Engineer: The target is a bacterial antibiotic biosynthesis monooxygenase family protein: MITESVILSVKPGLEQESEACFKQDSTLIASIDGYLEHRLQTCIEHPGEYLLTVEWETLHTVGFRKSKQYVEWKEMLHHFYEPFPNVLHDQTIFSNHK

The starting antibody Fv, numbered sequentially along each chain, is: VH: QVQLVQSGAEVKKPGSSVKVSCKASGYTFTSYAIHWVRQAPGQGLEWMGWIFPDDGENQYNEKFKGRVTITADKSTSTAYMELSSLRSEDTAVYYCARSFRSILYWGQGTTVTVSS VL: DIQMTQSPSSLSASVGDRVTITCKASQNIGSRLAWYQQKPGKAPKSLISSASTLQSGVPSRFSGSGSGTDFTLTISSLQPEDFATYFCQQTLAFPATFGQGTKVEIK

Analyst: All structures and outcomes here are predictions, not measurements.

Engineer: Do VH F52E, VL R32S and VL T91F weaken binding?

Analyst: Yes, predicted binding falls sharply, with no reliable pose. In the baseline, VH F52 lies against target K74, E75 and H78, VL R32 meets target Q69, and VL T91 grazes target K68. Replacing a ring with an acid beside target E75 may cause repulsion, though no edit is isolated.

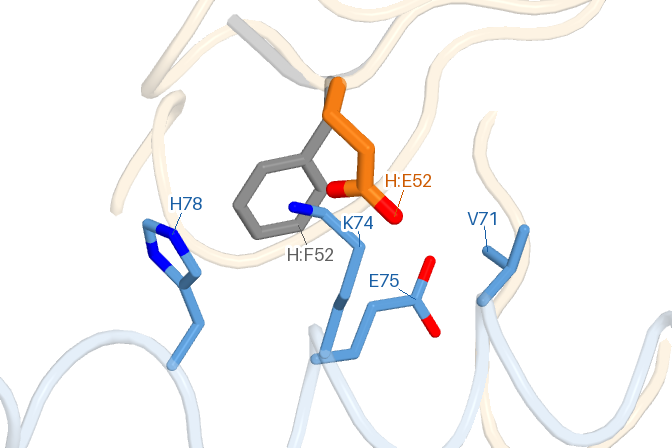
VH F52E overlaid on the baseline pose, old side chain gray and new orange, with target K74, E75 and H78 in blue. Each close-up shows one of several predicted models, with close polar atoms joined by dashes; the text counts only contacts that most of the models share.

Engineer: Would VH D54N with VL I29L compromise the binder's hold?

Analyst: Unlikely; the modelled hold tightens, making this the baseline. VH N54 keeps the hydrogen bond to target H78 and the packing against H78 and F84, so the charge seems dispensable. Neither residue at VL 29 makes lasting contact, and VH R101 leaves target M76. These contacts don't explain the gain.

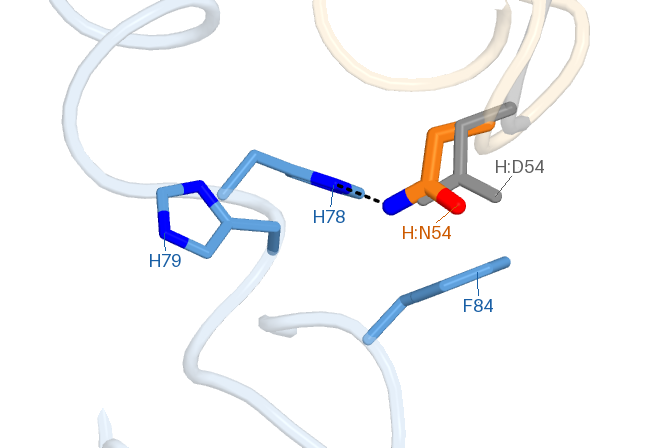
VH D54N beside target H78, H79 and F84.

Engineer: Are VH D55N, VH S102G and VL A93D together a gain or a loss?

Analyst: A large predicted loss, leaving the pose uncertain. Neutralizing VH D55 removes the charge that pairs with target K74, and VH S102G removes a hydroxyl where serine hydrogen-bonds to target E72. Either could matter. VL A93 only brushes target K66 through K68.

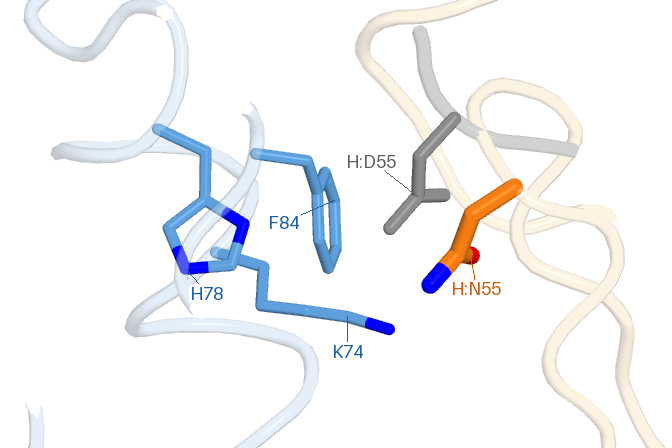
VH D55N beside target K74, H78 and F84.

Engineer: Is VH R101Y with VL R32G and F94L an upgrade or a downgrade?

Analyst: A steep computed downgrade, without a dependable pose. VH R101 makes little contact in this baseline, but VL R32 forms a salt bridge with target E72, which glycine cannot. VL F94 rests against target K66, S67, K68 and V71, a surface leucine may cover poorly.

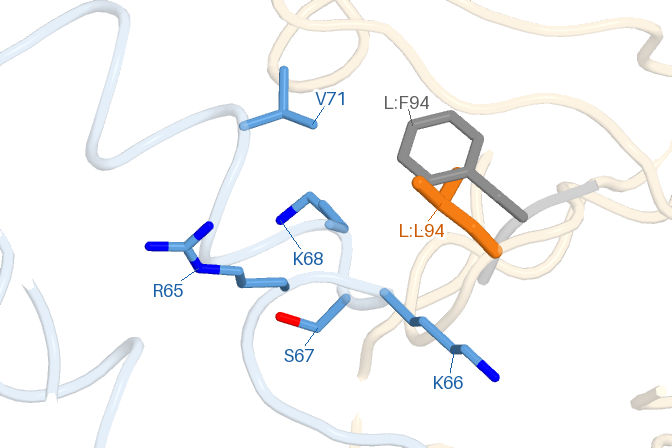
VL F94L beside target K66, S67, K68 and V71.

Engineer: Do VH Y32F, A33T and F52L weaken binding?

Analyst: Yes, greatly in the prediction, and no clear pose emerges. All three original residues meet target E75, VH A33 through a backbone hydrogen bond. Threonine may crowd that spot, while leucine lacks phenylalanine's broad face.

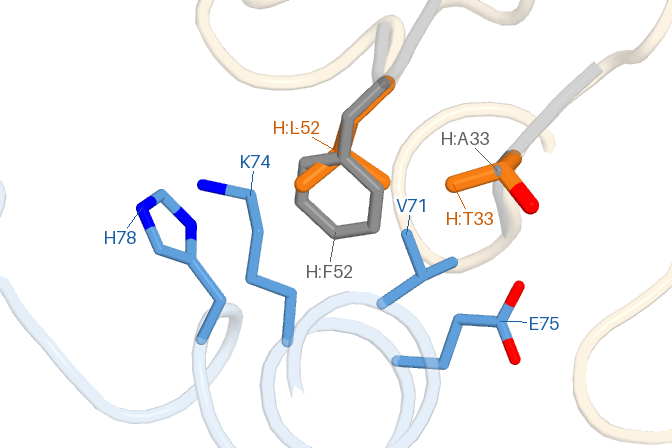
VH F52L and A33T overlaid on the baseline pose near target K74, E75 and H78.

Engineer: Would VL R32Q, Q89V and F94E compromise the hold?

Analyst: Yes, the expected hold is far weaker and the pose unresolved. VL Q89 only skims target K68. The likelier costs are losing the VL R32 charge opposite target E72 and the VL F94 ring against hydrophobic target V71.

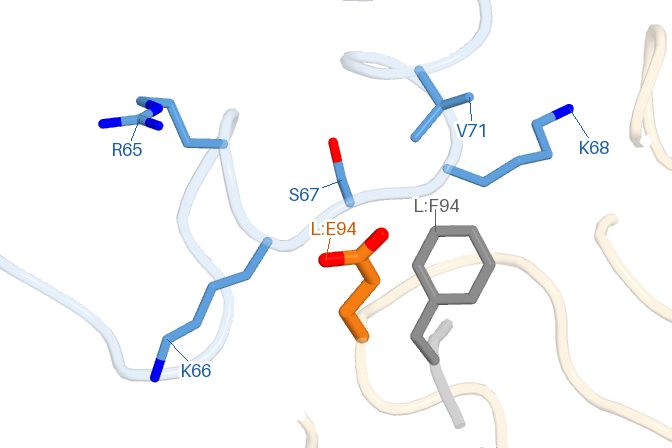
VL F94E beside target K66, K68 and V71.

Engineer: Is VH L104Y with VL A93D and A96D a gain or a loss?

Analyst: A predicted gain, and all three enter the baseline. VH Y104 hydrogen-bonds to target K68, whereas leucine has no lasting contact. VL D96 turns a glancing contact with that lysine into a salt bridge, while VL 93 stays peripheral. Giving the lysine's charged tip polar partners plausibly helps.

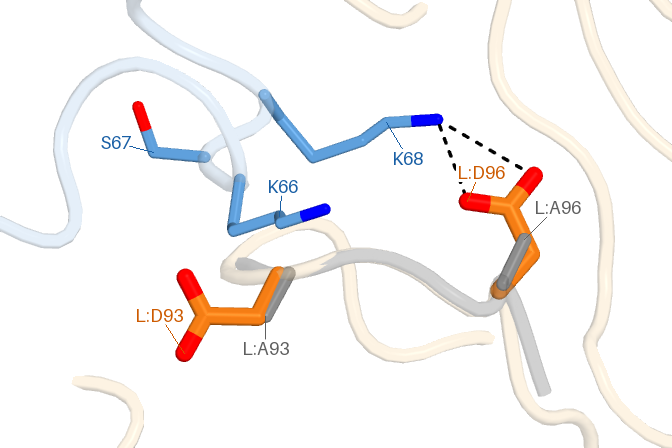
VL A93D and A96D beside target K66, S67 and K68.

Engineer: Is a round of VH F100Y, S102G and Y104L an upgrade or a downgrade?

Analyst: A modelled downgrade. VH 100 still just grazes target E75, and VH G102 bonds to target E72 through its backbone. Reverting VH Y104 loses the hydrogen bond to target K68, and VH W50 slips off target Y70. These losses seemingly outweigh gains that include a salt bridge from VH E57 to target R65.

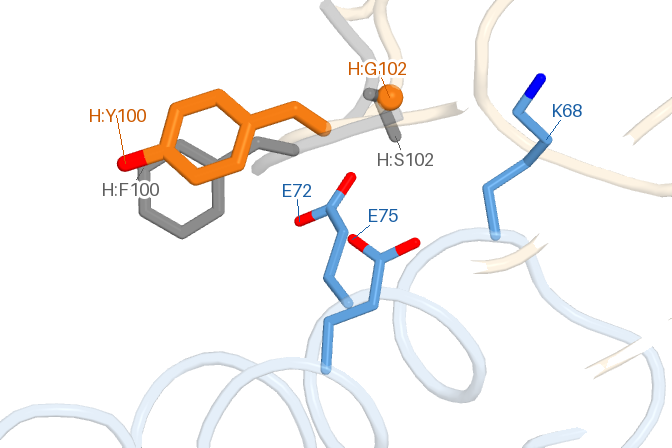
VH S102G and F100Y beside target K68, E72 and E75.

Engineer: Do VH S31R, VH F100K and VL L92H weaken binding?

Analyst: No, they strengthen predicted binding and join the baseline. Where serine hardly reaches, VH R31 hydrogen-bonds to the target's E75 backbone and to H79, also lying against that histidine. VH K100 remains marginal, VL H92 keeps the backbone bond to target K68, and VL T91 settles against that lysine. Arginine's reach is a plausible cause, though not isolated.

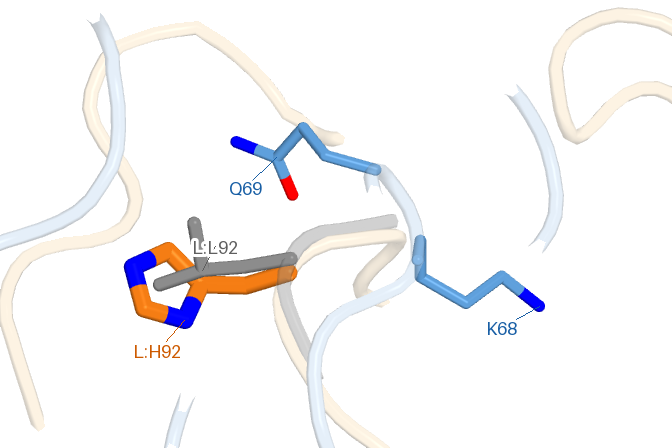
VL L92H beside target K68 and Q69.

Engineer: Would VH N54H, VH S102V and VL R32S compromise the hold?

Analyst: Yes, severely, as modelled. VH H54 preserves asparagine's contacts, but target E72 loses both its hydrogen bond from VH S102 and its salt bridge from VL R32. Bonds from VH D55 to target H78 and VH Y104 to target K68 also vanish. Stranding the glutamate probably contributes.

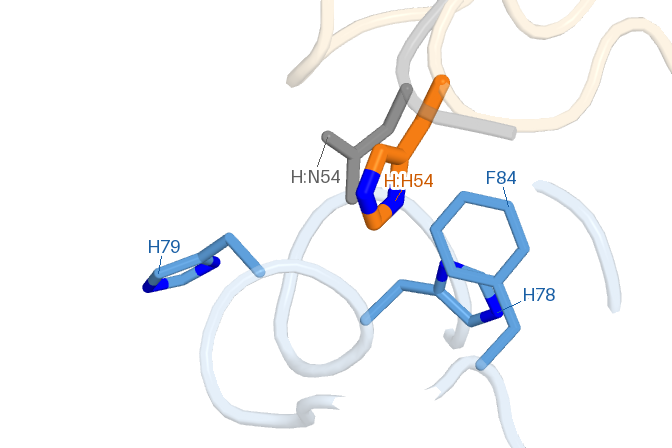
VH N54H beside target H78, H79 and F84.

Engineer: Are VH F52L, VH D55L and VL D93M a gain or a loss?

Analyst: A heavy computed loss. VH L52 retains only target K74, and VH L55 only target F84, giving up the salt bridge. Both lose target H78, as does VH N54, suggesting that leucines cannot support this cluster. VL 93 stays at the fringe.

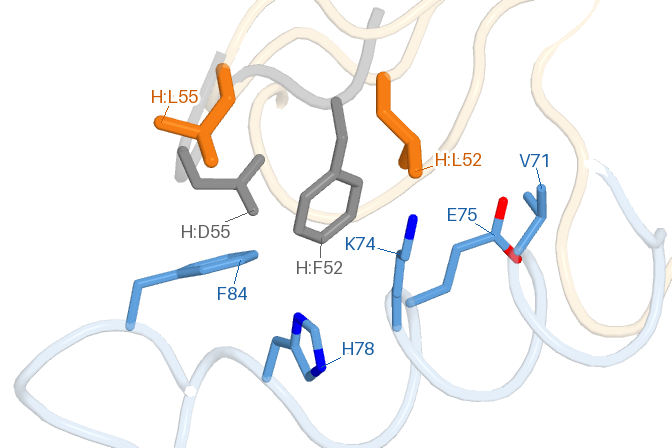
VH F52L and D55L beside target K74, H78 and F84.

Engineer: Are VH W50Y, N54F and R101N an upgrade or a downgrade?

Analyst: A large predicted downgrade. The smaller VH Y50 keeps target V71 but loses Y70. VH F54 still packs but cannot hydrogen-bond to target H78. VH N101 drops the salt bridge to target D25 and backbone bond to E75 that arginine makes in this baseline. New VH Q59 contacts with target K66 apparently cannot compensate.

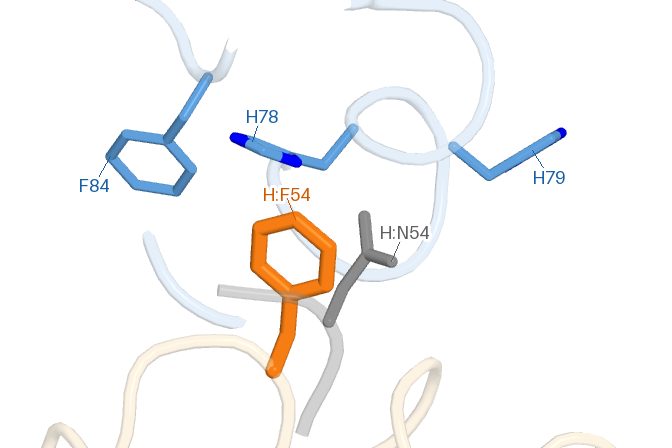
VH N54F beside target H78, H79 and F84.

Engineer: Do VH D55N, E57I and S99I weaken binding?

Analyst: Yes, expected binding drops steeply, with no trustworthy pose. Both acids pairing with target K74 disappear. Isoleucine side chains also cannot reproduce the hydrogen bonds from VH E57 to target Y70 and VH S99 to target E75, so the damage is probably shared.

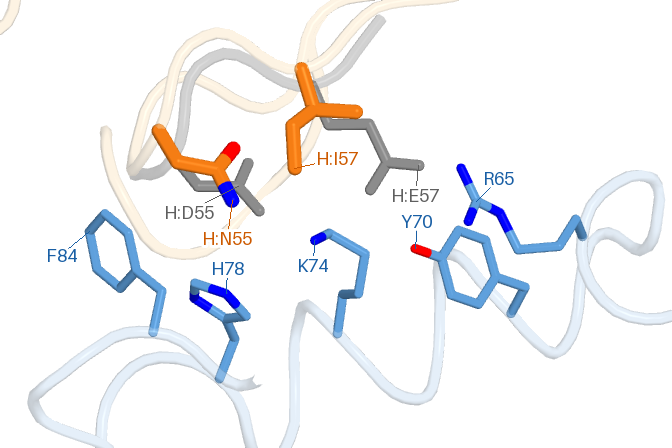
VH D55N and E57I overlaid on the baseline pose near target Y70, K74 and H78.

Engineer: Would VH D55T, VH S102T and VL F94R compromise the hold?

Analyst: Yes, the computed hold is much looser and the pose doubtful. VH T102 retains a hydroxyl that might serve target E72, but VH T55 has no charge for target K74. VL R94 replaces a packed ring with positive charge near target K66 and K68, possibly repelling them.

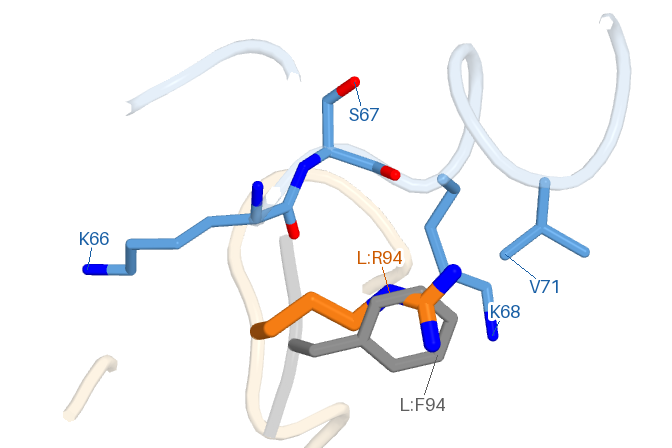
VL F94R overlaid on the baseline pose near target K66, K68 and V71.

Engineer: Is VH A33R with VL D93Y a gain or a loss?

Analyst: A major predicted loss, without a settled pose. The VH A33 backbone bonds to target E75, so arginine may be too bulky there despite its complementary charge. VL D93 only skims target K66 through K68, but tyrosine could interfere too.

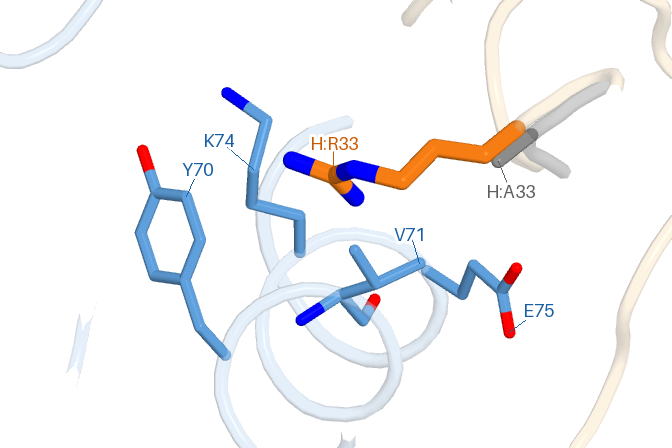
VH A33R overlaid on the baseline pose near target V71, K74 and E75.

Engineer: Is VH F52L with VL F94W an upgrade or a downgrade?

Analyst: A sharp modelled downgrade. VH L52 again loses target E75 and H78, and VH W50 and N54 shed packing. VL W94 still bonds to the target's K66 backbone and meets K68 and V71, but loses S67. Hydrophobicity without the matching shape seems insufficient.

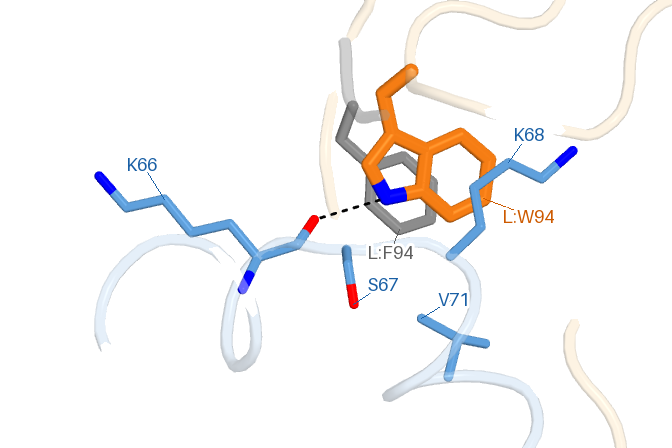
VL F94W beside target K66, S67, K68 and V71.

Engineer: Which design is best overall?

Analyst: The one carrying VH S31R, D54N, F100K and L104Y with VL I29L, L92H, A93D and A96D. It has a confidently modelled interface and is predicted to bind far better than the start: VH: QVQLVQSGAEVKKPGSSVKVSCKASGYTFTRYAIHWVRQAPGQGLEWMGWIFPNDGENQYNEKFKGRVTITADKSTSTAYMELSSLRSEDTAVYYCARSKRSIYYWGQGTTVTVSS VL: DIQMTQSPSSLSASVGDRVTITCKASQNLGSRLAWYQQKPGKAPKSLISSASTLQSGVPSRFSGSGSGTDFTLTISSLQPEDFATYFCQQTHDFPDTFGQGTKVEIK

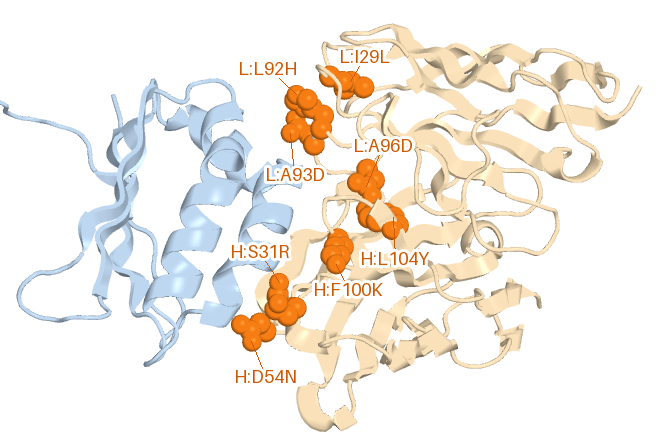
The final complex, target pale blue and binder pale orange, with changed side chains as orange spheres.

Engineer: What does this target want from a binder?

Analyst: The predictions favor complementary partners along its charged, mostly helical surface. Target K68 takes an acid at VL 96 and tyrosine at VH 104, and target K74 takes acids at VH 55 and 57. Target E72 pairs with VL R32 and VH S102, and target D25 with VH R101. Small VH A33 and S99 suit target E75, while polar VH N54 and long VH R31 reach target H78 and H79 respectively. Aromatic VH W50, VH F52 and VL F94 supply the packing.

They disfavor replacing those rings, removing the salt bridges or enlarging VH 33. Because every round combines edits, each single-position preference remains an inference.